# Editing a minibinder against a bacterial DUF4160 domain-containing protein

Target sequence: MPVLARFYGMVVKMYLQGKEHGMAHIHVIYGECAGVIDVKTGQMLEGDLPAKALTMVREWTAANRDALLEMWETQSFRQLLPLE

Starting binder: QRLSRDELIVLAKELIRRAAGRPRMQAYHQRMLHKLENGSPYERRDYVAIFNDHVEFLRRNGYLQ

Modelled complex:
């Protein structure tokens, strides 16, 4: 599975699969932490991320929401620009 | 380097122990273990991939082995 972006020590991925509740989501790995983020709302569905990391990944998610939703629907993934 | 489902189950139990005092991460690892042990064929395959990616990250950054 390709990495969608790397920034500030975080790695962001989306996985090929059938359905998981039909909600578009990304996986974020940071240090010993991991979290699952809802693309549409930016809410953390599972896991734990430090507050600063969560803020940055929510900002990145919002900036890339349309691309993330497109990749989820098509199941065709590409690398996106990191958070600035 | 990629671990089998059985190897990941053993590791998930260790990570649950290591996450004592961090209840949200402990719960995350407990859900991972549950999916590996009891998931549908699709869920097990997906969570083998997801957990292997996390393990690879932990190894690269010195948190495991």
């Amino acid at each position: 599975m390709p990495v969608l972006a790397r920034f500030y020590g975080m790695v962001v991925k989306m996985y090929l699969q059938g359905k998981e509740h039909g909600m578009a989501h990304i996986h974020v790995i940071y240090g010993e932490c991991a979290g699952v983020i809802d693309v549409k709302t930016g809410q953390m569905l599972e896991g734990d991320l430090p507050a600063k990391a969560l803020t940055m990944v929510r900002e990145w998610t919002a900036a890339n929401r349309d691309a993330l939703l497109e990749m989820w629907e098509t199941q065709s993934f590409r690398q996106l620009l990191p958070l600035e | 380097q990629r671990l089998s489902r059985d190897e990941l189950i053993v590791l998930a139990k260790e990570l649950i122990r290591r996450a004592a005092g961090r209840p949200r991460m402990q719960a995350y690892h407990q859900r991972m273990l549950h999916k590996l042990e009891n998931g549908s064929p699709y869920e097990r395959r997906d969570y083998v991939a997801i957990f292997n990616d996390h393990v690879e990250f932990l190894r690269r950054n010195g948190y495991l082995q």

All structures and effects on binding here are computed predictions, not measurements.

## Trial 1: F57->E

Binder F57, on helix 3, rests against target V11, I29 and G31. How should F57->E bind relative to the starting design?

Prediction: Likely better, so this variant becomes the template, the best design so far and the base for further edits. E57 keeps the V11 and I29 contacts and adds a salt bridge to target R6. That pairing seems to outweigh the loss of a bridge between binder R24 and target D48.

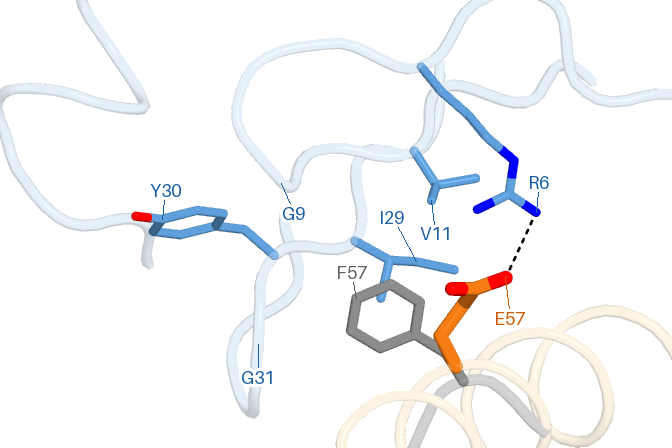
F57->E, with the old side chain gray, the new one orange, and target residues including R6, V11 and I29 blue. Each close-up shows one of several predicted models, with close polar atoms joined by dashes; only those that persist from model to model count as bonds in the text.

## Trial 2: Y42->D, D46->N

Neither Y42 nor D46, on binder helix 3, touches the target steadily. Do these edits compromise binding?

Prediction: They don't; they should strengthen it, and both enter the template. N46 hydrogen-bonds to the backbone of target L16, while D42 finds no steady partner. A neutral residue may suit this target loop better than an acid, though neither edit is tested alone.

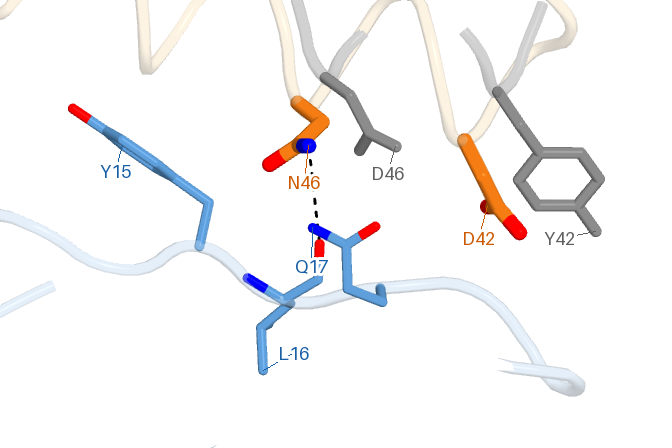
D46->N and Y42->D, with target Y15, L16 and Q17.

## Trial 3: R22->K, I50->R, D53->E

Binder loop residue R22 grazes target E32. On helix 3, I50 lies against target Y15 and H27, while D53 forms a salt bridge with target K13 and a hydrogen bond with Y15. Could these edits weaken the interaction?

Prediction: Yes, they likely weaken it greatly, and the template stands. K22 has no steady contact, R50 loses H27, and E53 keeps its bridge but trades Y15 for target M1. A poorer fit around Y15 is a plausible cause.

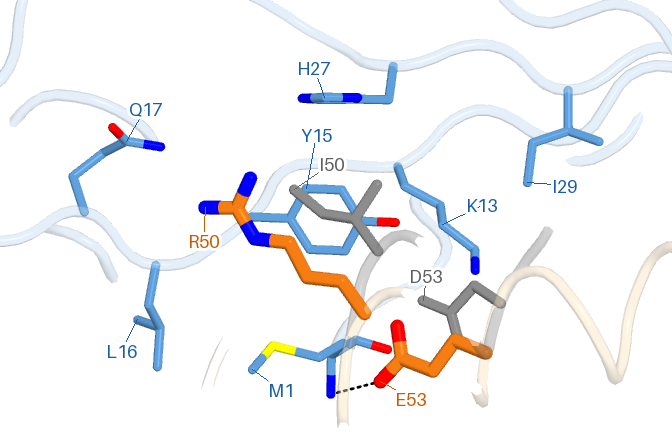
D53->E and I50->R, with target M1, K13, Y15 and H27.

## Trial 4: R24->V, H54->F, L58->F

In the current template, R24 on helix 2 forms a salt bridge with target D48. On helix 3, H54 touches target I29 and L58 touches target E32. What outcome is expected from these edits?

Prediction: Binding is likely much impaired, so none is kept. V24 touches D48 without pairing charges, F54 adds target A34, and F58 stays on E32. Lost positive charge or added bulk could be responsible.

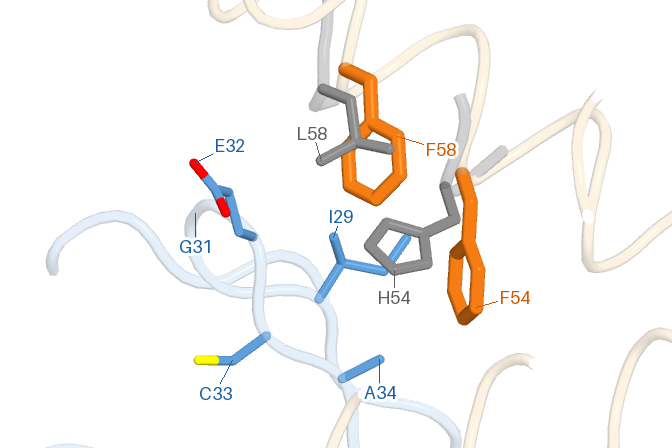
H54->F and L58->F, with target I29, E32 and A34.

## Trial 5: N38->H, E57->F

Binder N38, on helix 2, has no steady contact, while E57 pairs with target R6 and touches V11 and I29. Do these edits compromise binding?

Prediction: Yes, modelled binding is weaker, and the template stays. H38 also lacks a partner. F57 spreads over target V11, I29, Y30 and G31 but cannot form the salt bridge. As in trial 1, a polar interaction here appears worth more than extra packing.

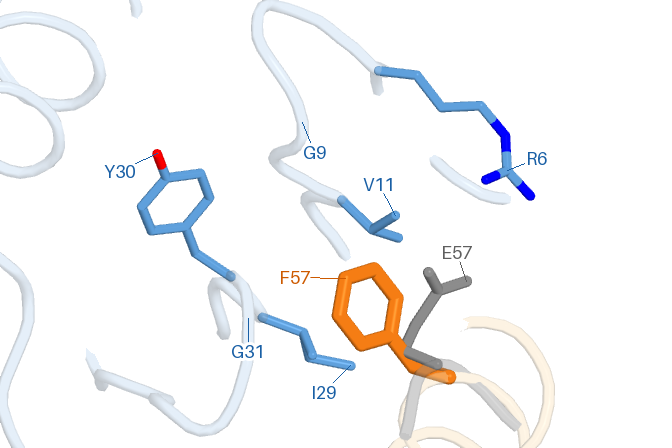
E57->F, with target R6, V11, I29, Y30 and G31.

## Trial 6: R24->I, Y28->H, H54->Q

Binder R24 pairs with target D48, Y28 on helix 2 covers target A34 and G47, and H54 meets target I29. Could these edits weaken the interaction?

Prediction: Yes, a large loss is expected, and they are dropped. I24 only brushes the target, H28 shifts toward target E32 and C33, and Q54 hydrogen-bonds to the target backbone at G31 and C33. Binder M25 and R31 also lose interactions with the target's E46–D48 loop, suggesting that helix 2 loosens its hold there.

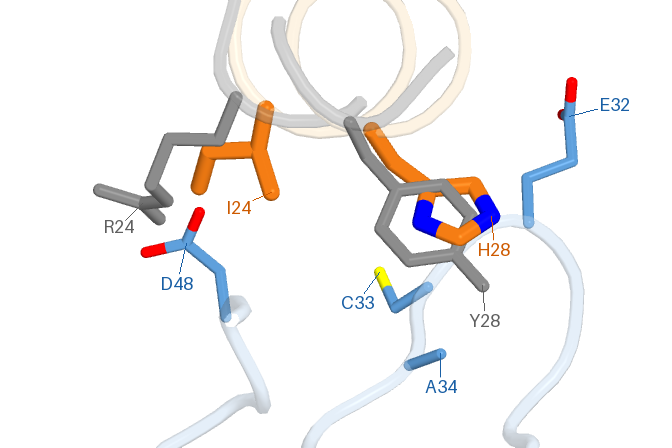
Y28->H and R24->I, with target E32, C33, A34 and D48 and the old binder overlaid on the new pose.

## Trial 7: A19->S, M32->T, N46->I

Binder A19 (helix 1) and M32 (helix 2) make no steady contact, while N46 hydrogen-bonds to the backbone of target L16. How should the edited binder compare with the template?

Prediction: Binding is likely improved, and all three edits are carried forward. S19 and T32 remain without partners. I46 settles against target Q17, and binder R45 takes over the bond to L16. Adding packing while preserving that bond may explain the gain, though no edit is isolated.

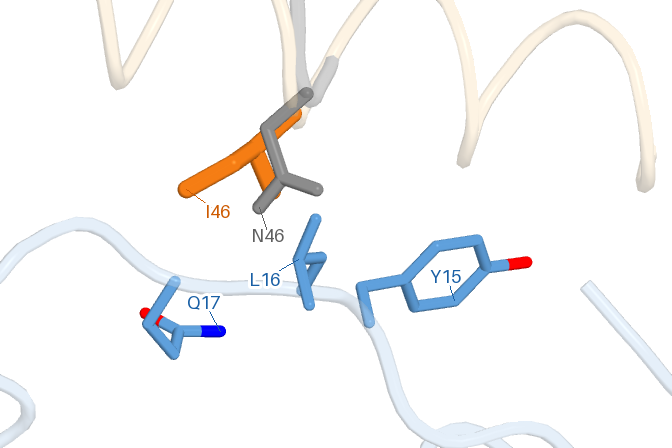
N46->I, with target Y15, L16 and Q17.

## Trial 8: R24->K, Y28->F, I46->M

Binder R24 pairs with target D48, Y28 covers target A34 and G47, and I46 touches target Q17. Do these edits compromise binding?

Prediction: No, it should stay about the same, and the template is unchanged. K24 touches D48 without a salt bridge, F28 keeps both contacts and adds target E46, and M46 moves to target Y15. Retaining a positive charge, an aromatic ring and a hydrophobic side chain may be enough.

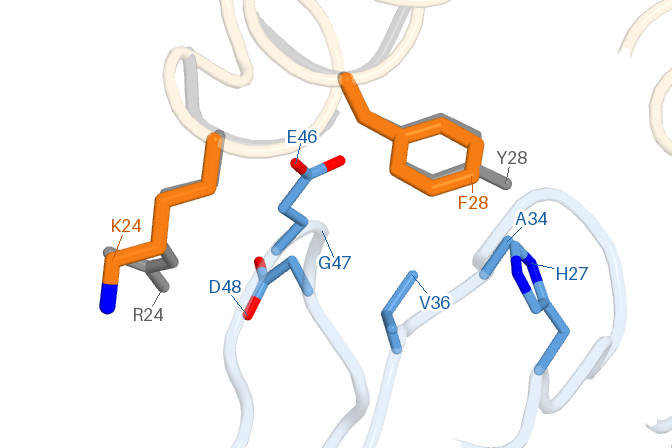
Y28->F and R24->K, with target A34, E46, G47 and D48.

## Trial 9: M25->F

Binder M25, on helix 2, nestles against target C33 and D48. Could M25->F weaken the interaction?

Prediction: Yes, it likely weakens it severely, so M25 stays. F25 keeps C33 but loses D48, and contacts shift along helix 3, where binder H54 leaves target I29. The rigid ring probably fits poorly where flexible methionine can adapt.

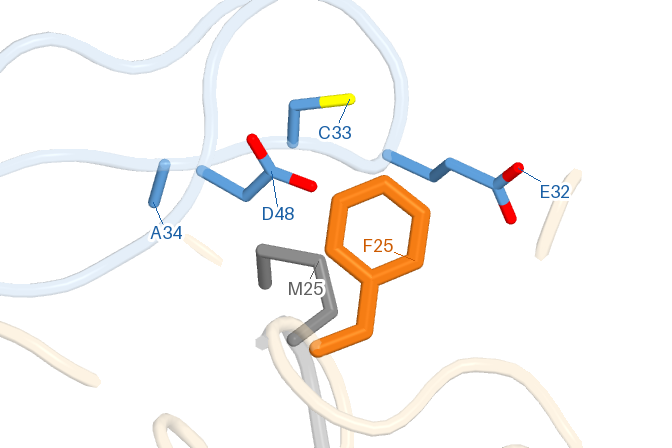
M25->F, with target E32, C33, A34 and D48.

## Trial 10: A49->Q, E57->Y

On binder helix 3, A49 touches target Y15, and E57 pairs with target R6 beside V11 and I29. What is the expected outcome of these edits?

Prediction: Binding is likely comparable, and the template is retained. Q49 still meets Y15. Y57 gives up the salt bridge but keeps the packing and hydrogen-bonds to the backbone of target G9 and G31. Its hydroxyl, which phenylalanine lacks, may compensate for the missing charge.

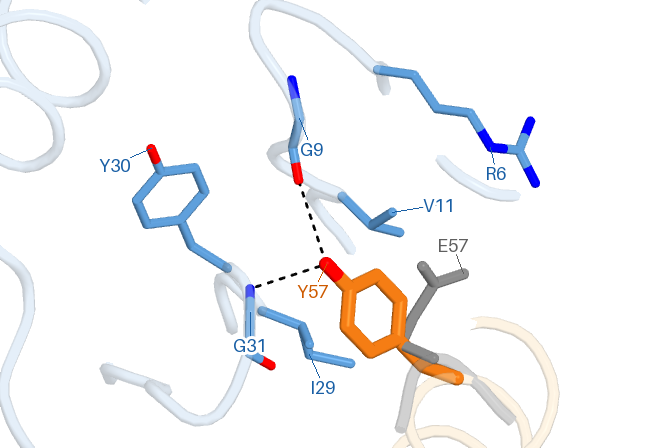
E57->Y, with target R6, G9, V11, I29 and G31.

## Trial 11: Y28->A, D53->N, L58->R

Binder Y28 covers target A34 and G47, D53 bonds to target K13 and Y15, and L58 leans on target E32. Do these edits compromise binding?

Prediction: Yes, computed binding falls sharply, and none is adopted. The binder docks differently, with A28 on target E46, N53 merely touching Y15, and R58 reaching A34 and the E32 backbone. Losing both the ring and the K13 salt bridge may unseat it.

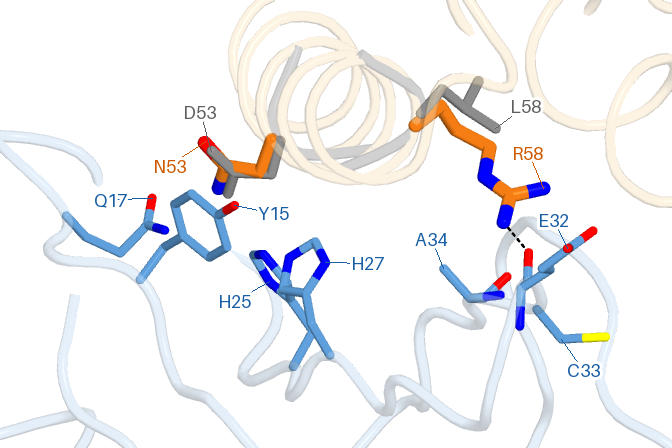
D53->N and L58->R, with target Y15, E32 and A34 and the old binder overlaid on the new pose.

## Trial 12: R24->L, I50->N, H54->M

Binder R24 pairs with target D48, I50 sits on target Y15 and H27, and H54 touches target I29. Could these edits weaken the interaction?

Prediction: Yes, they likely weaken it greatly, and the template holds. M54 keeps I29, but L24 cannot bridge to D48 and N50 loses H27. Binder D53 also loses its hydrogen bond to Y15. A polar amide at 50 may suit the two target rings poorly, and the lost charge at 24 may contribute.

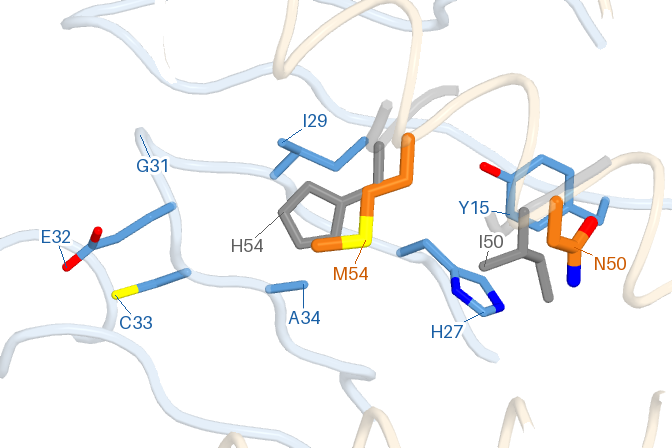
H54->M and I50->N, with target Y15, H27 and I29.

## Trial 13: R31->M, R45->K, I50->V

Binder R31 (helix 2) forms a salt bridge with target E46, R45 (helix 3) bonds to the target's L16 backbone, and I50 meets target Y15 and H27. How should the edited binder compare with the template?

Prediction: Binding is likely similar, so the edits are set aside. M31 still touches E46, K45 has no steady partner, and V50 keeps both rings, with binder Y47 joining it on H27. The two arginine bonds seem dispensable when this packing survives.

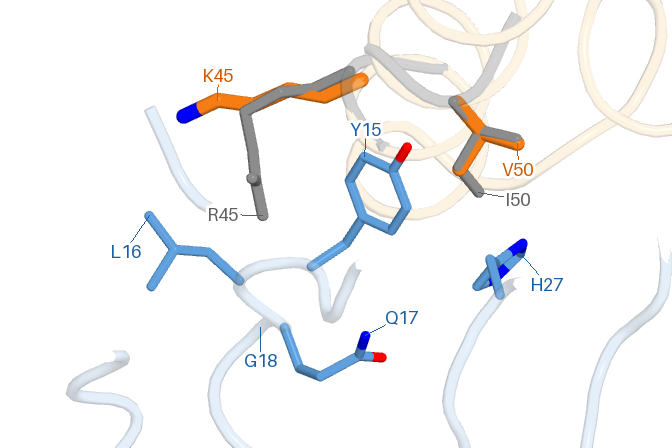
I50->V and R45->K, with target Y15, L16 and H27.

## Trial 14: R45->K, Y47->I, I50->R

On binder helix 3, R45 bonds to target L16, Y47 skims target E46, and I50 rests on target Y15 and H27. Do these edits compromise binding?

Prediction: Yes, weaker binding is expected, and the template remains. K45 and I47 have no steady contacts, while R50 keeps both rings and gains a salt bridge to E46. The contacts don't readily explain the loss, though partly burying a charge at 50 may be costly.

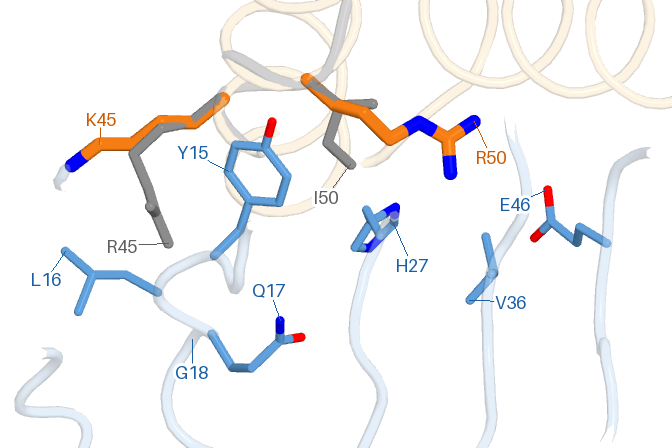
I50->R and R45->K, with target Y15, L16, H27 and E46.

## Trial 15: D53->V, R60->I

Binder D53 bonds to target K13 and Y15, while R60, further along helix 3, sits near the like charge of target R6. Could these edits weaken the interaction?

Prediction: Yes, a large loss is expected, and neither is kept. V53 touches target K13 and I29 but makes neither polar bond, and I60 has no steady contact. Since easing charge repulsion ought to help, losing the aspartate is the likelier cause.

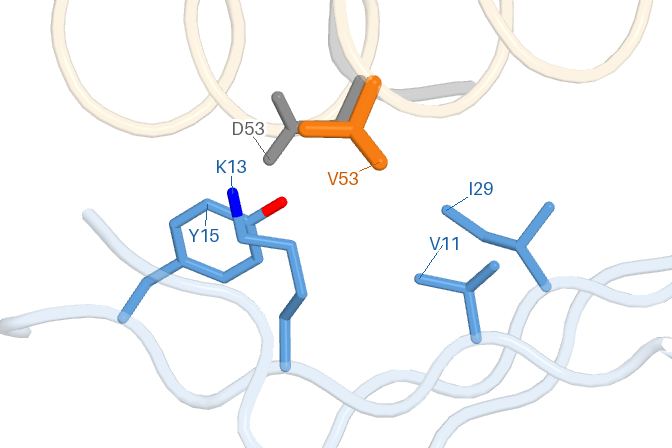
D53->V, with target V11, K13, Y15 and I29.

## Trial 16: I50->L, H54->Y

Binder I50 contacts target Y15 and H27, and H54 contacts target I29. What outcome is expected from these edits?

Prediction: Binding is likely comparable, leaving the template in place. L50 keeps both rings, probably serving as isoleucine does. Y54 retains I29 and adds target A34 and E32, including a backbone hydrogen bond to the latter, without an evident net benefit.

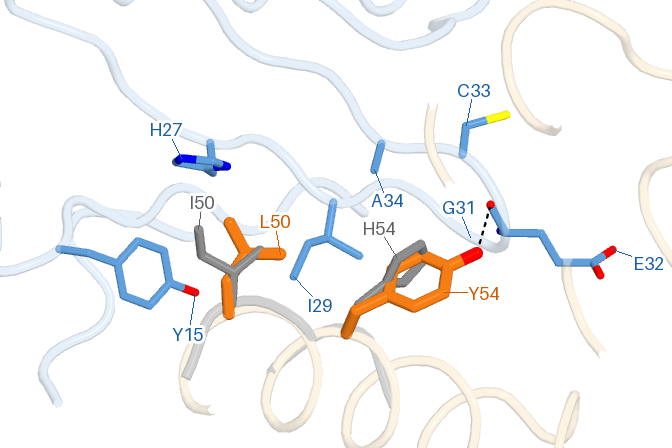
H54->Y and I50->L, with target Y15, H27, I29, E32 and A34.

## The best design and what the predictions favor

The best design comes from trial 7 and is predicted to bind far better than the start, with a confidently modelled interface. Its net edits are A19->S, M32->T, Y42->D, D46->I and F57->E.

Final binder: QRLSRDELIVLAKELIRRSAGRPRMQAYHQRTLHKLENGSPDERRIYVAIFNDHVEELRRNGYLQ

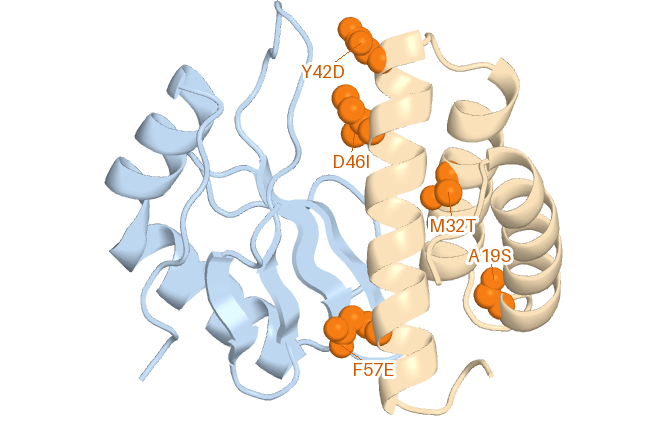
The final complex, with the target pale blue, the binder pale orange and side chains that differ from the start as orange spheres.

On binder helix 3, the predictions favor an aliphatic residue at 50 (isoleucine, valine or leucine) against target Y15 and H27, and aspartate at 53 to engage both target K13 and Y15. Position 57 does best when it combines packing on target V11 and I29 with a polar bond, as glutamate and tyrosine do. An uncharged residue at 46 appears to suit the target's Y15–Q17 loop.

On helix 2, they favor methionine at 25 against target C33 and D48, tyrosine or phenylalanine at 28 over target A34 and G47, and arginine or lysine at 24 near D48.

The clearest thing to avoid is phenylalanine at binder position 25 or 57. Less certainly, because these edits come in groups, the predictions disfavor hydrophobic residues at 24, alanine or histidine at 28, arginine or asparagine at 50, and replacing D53, even with the closely related glutamate or asparagine.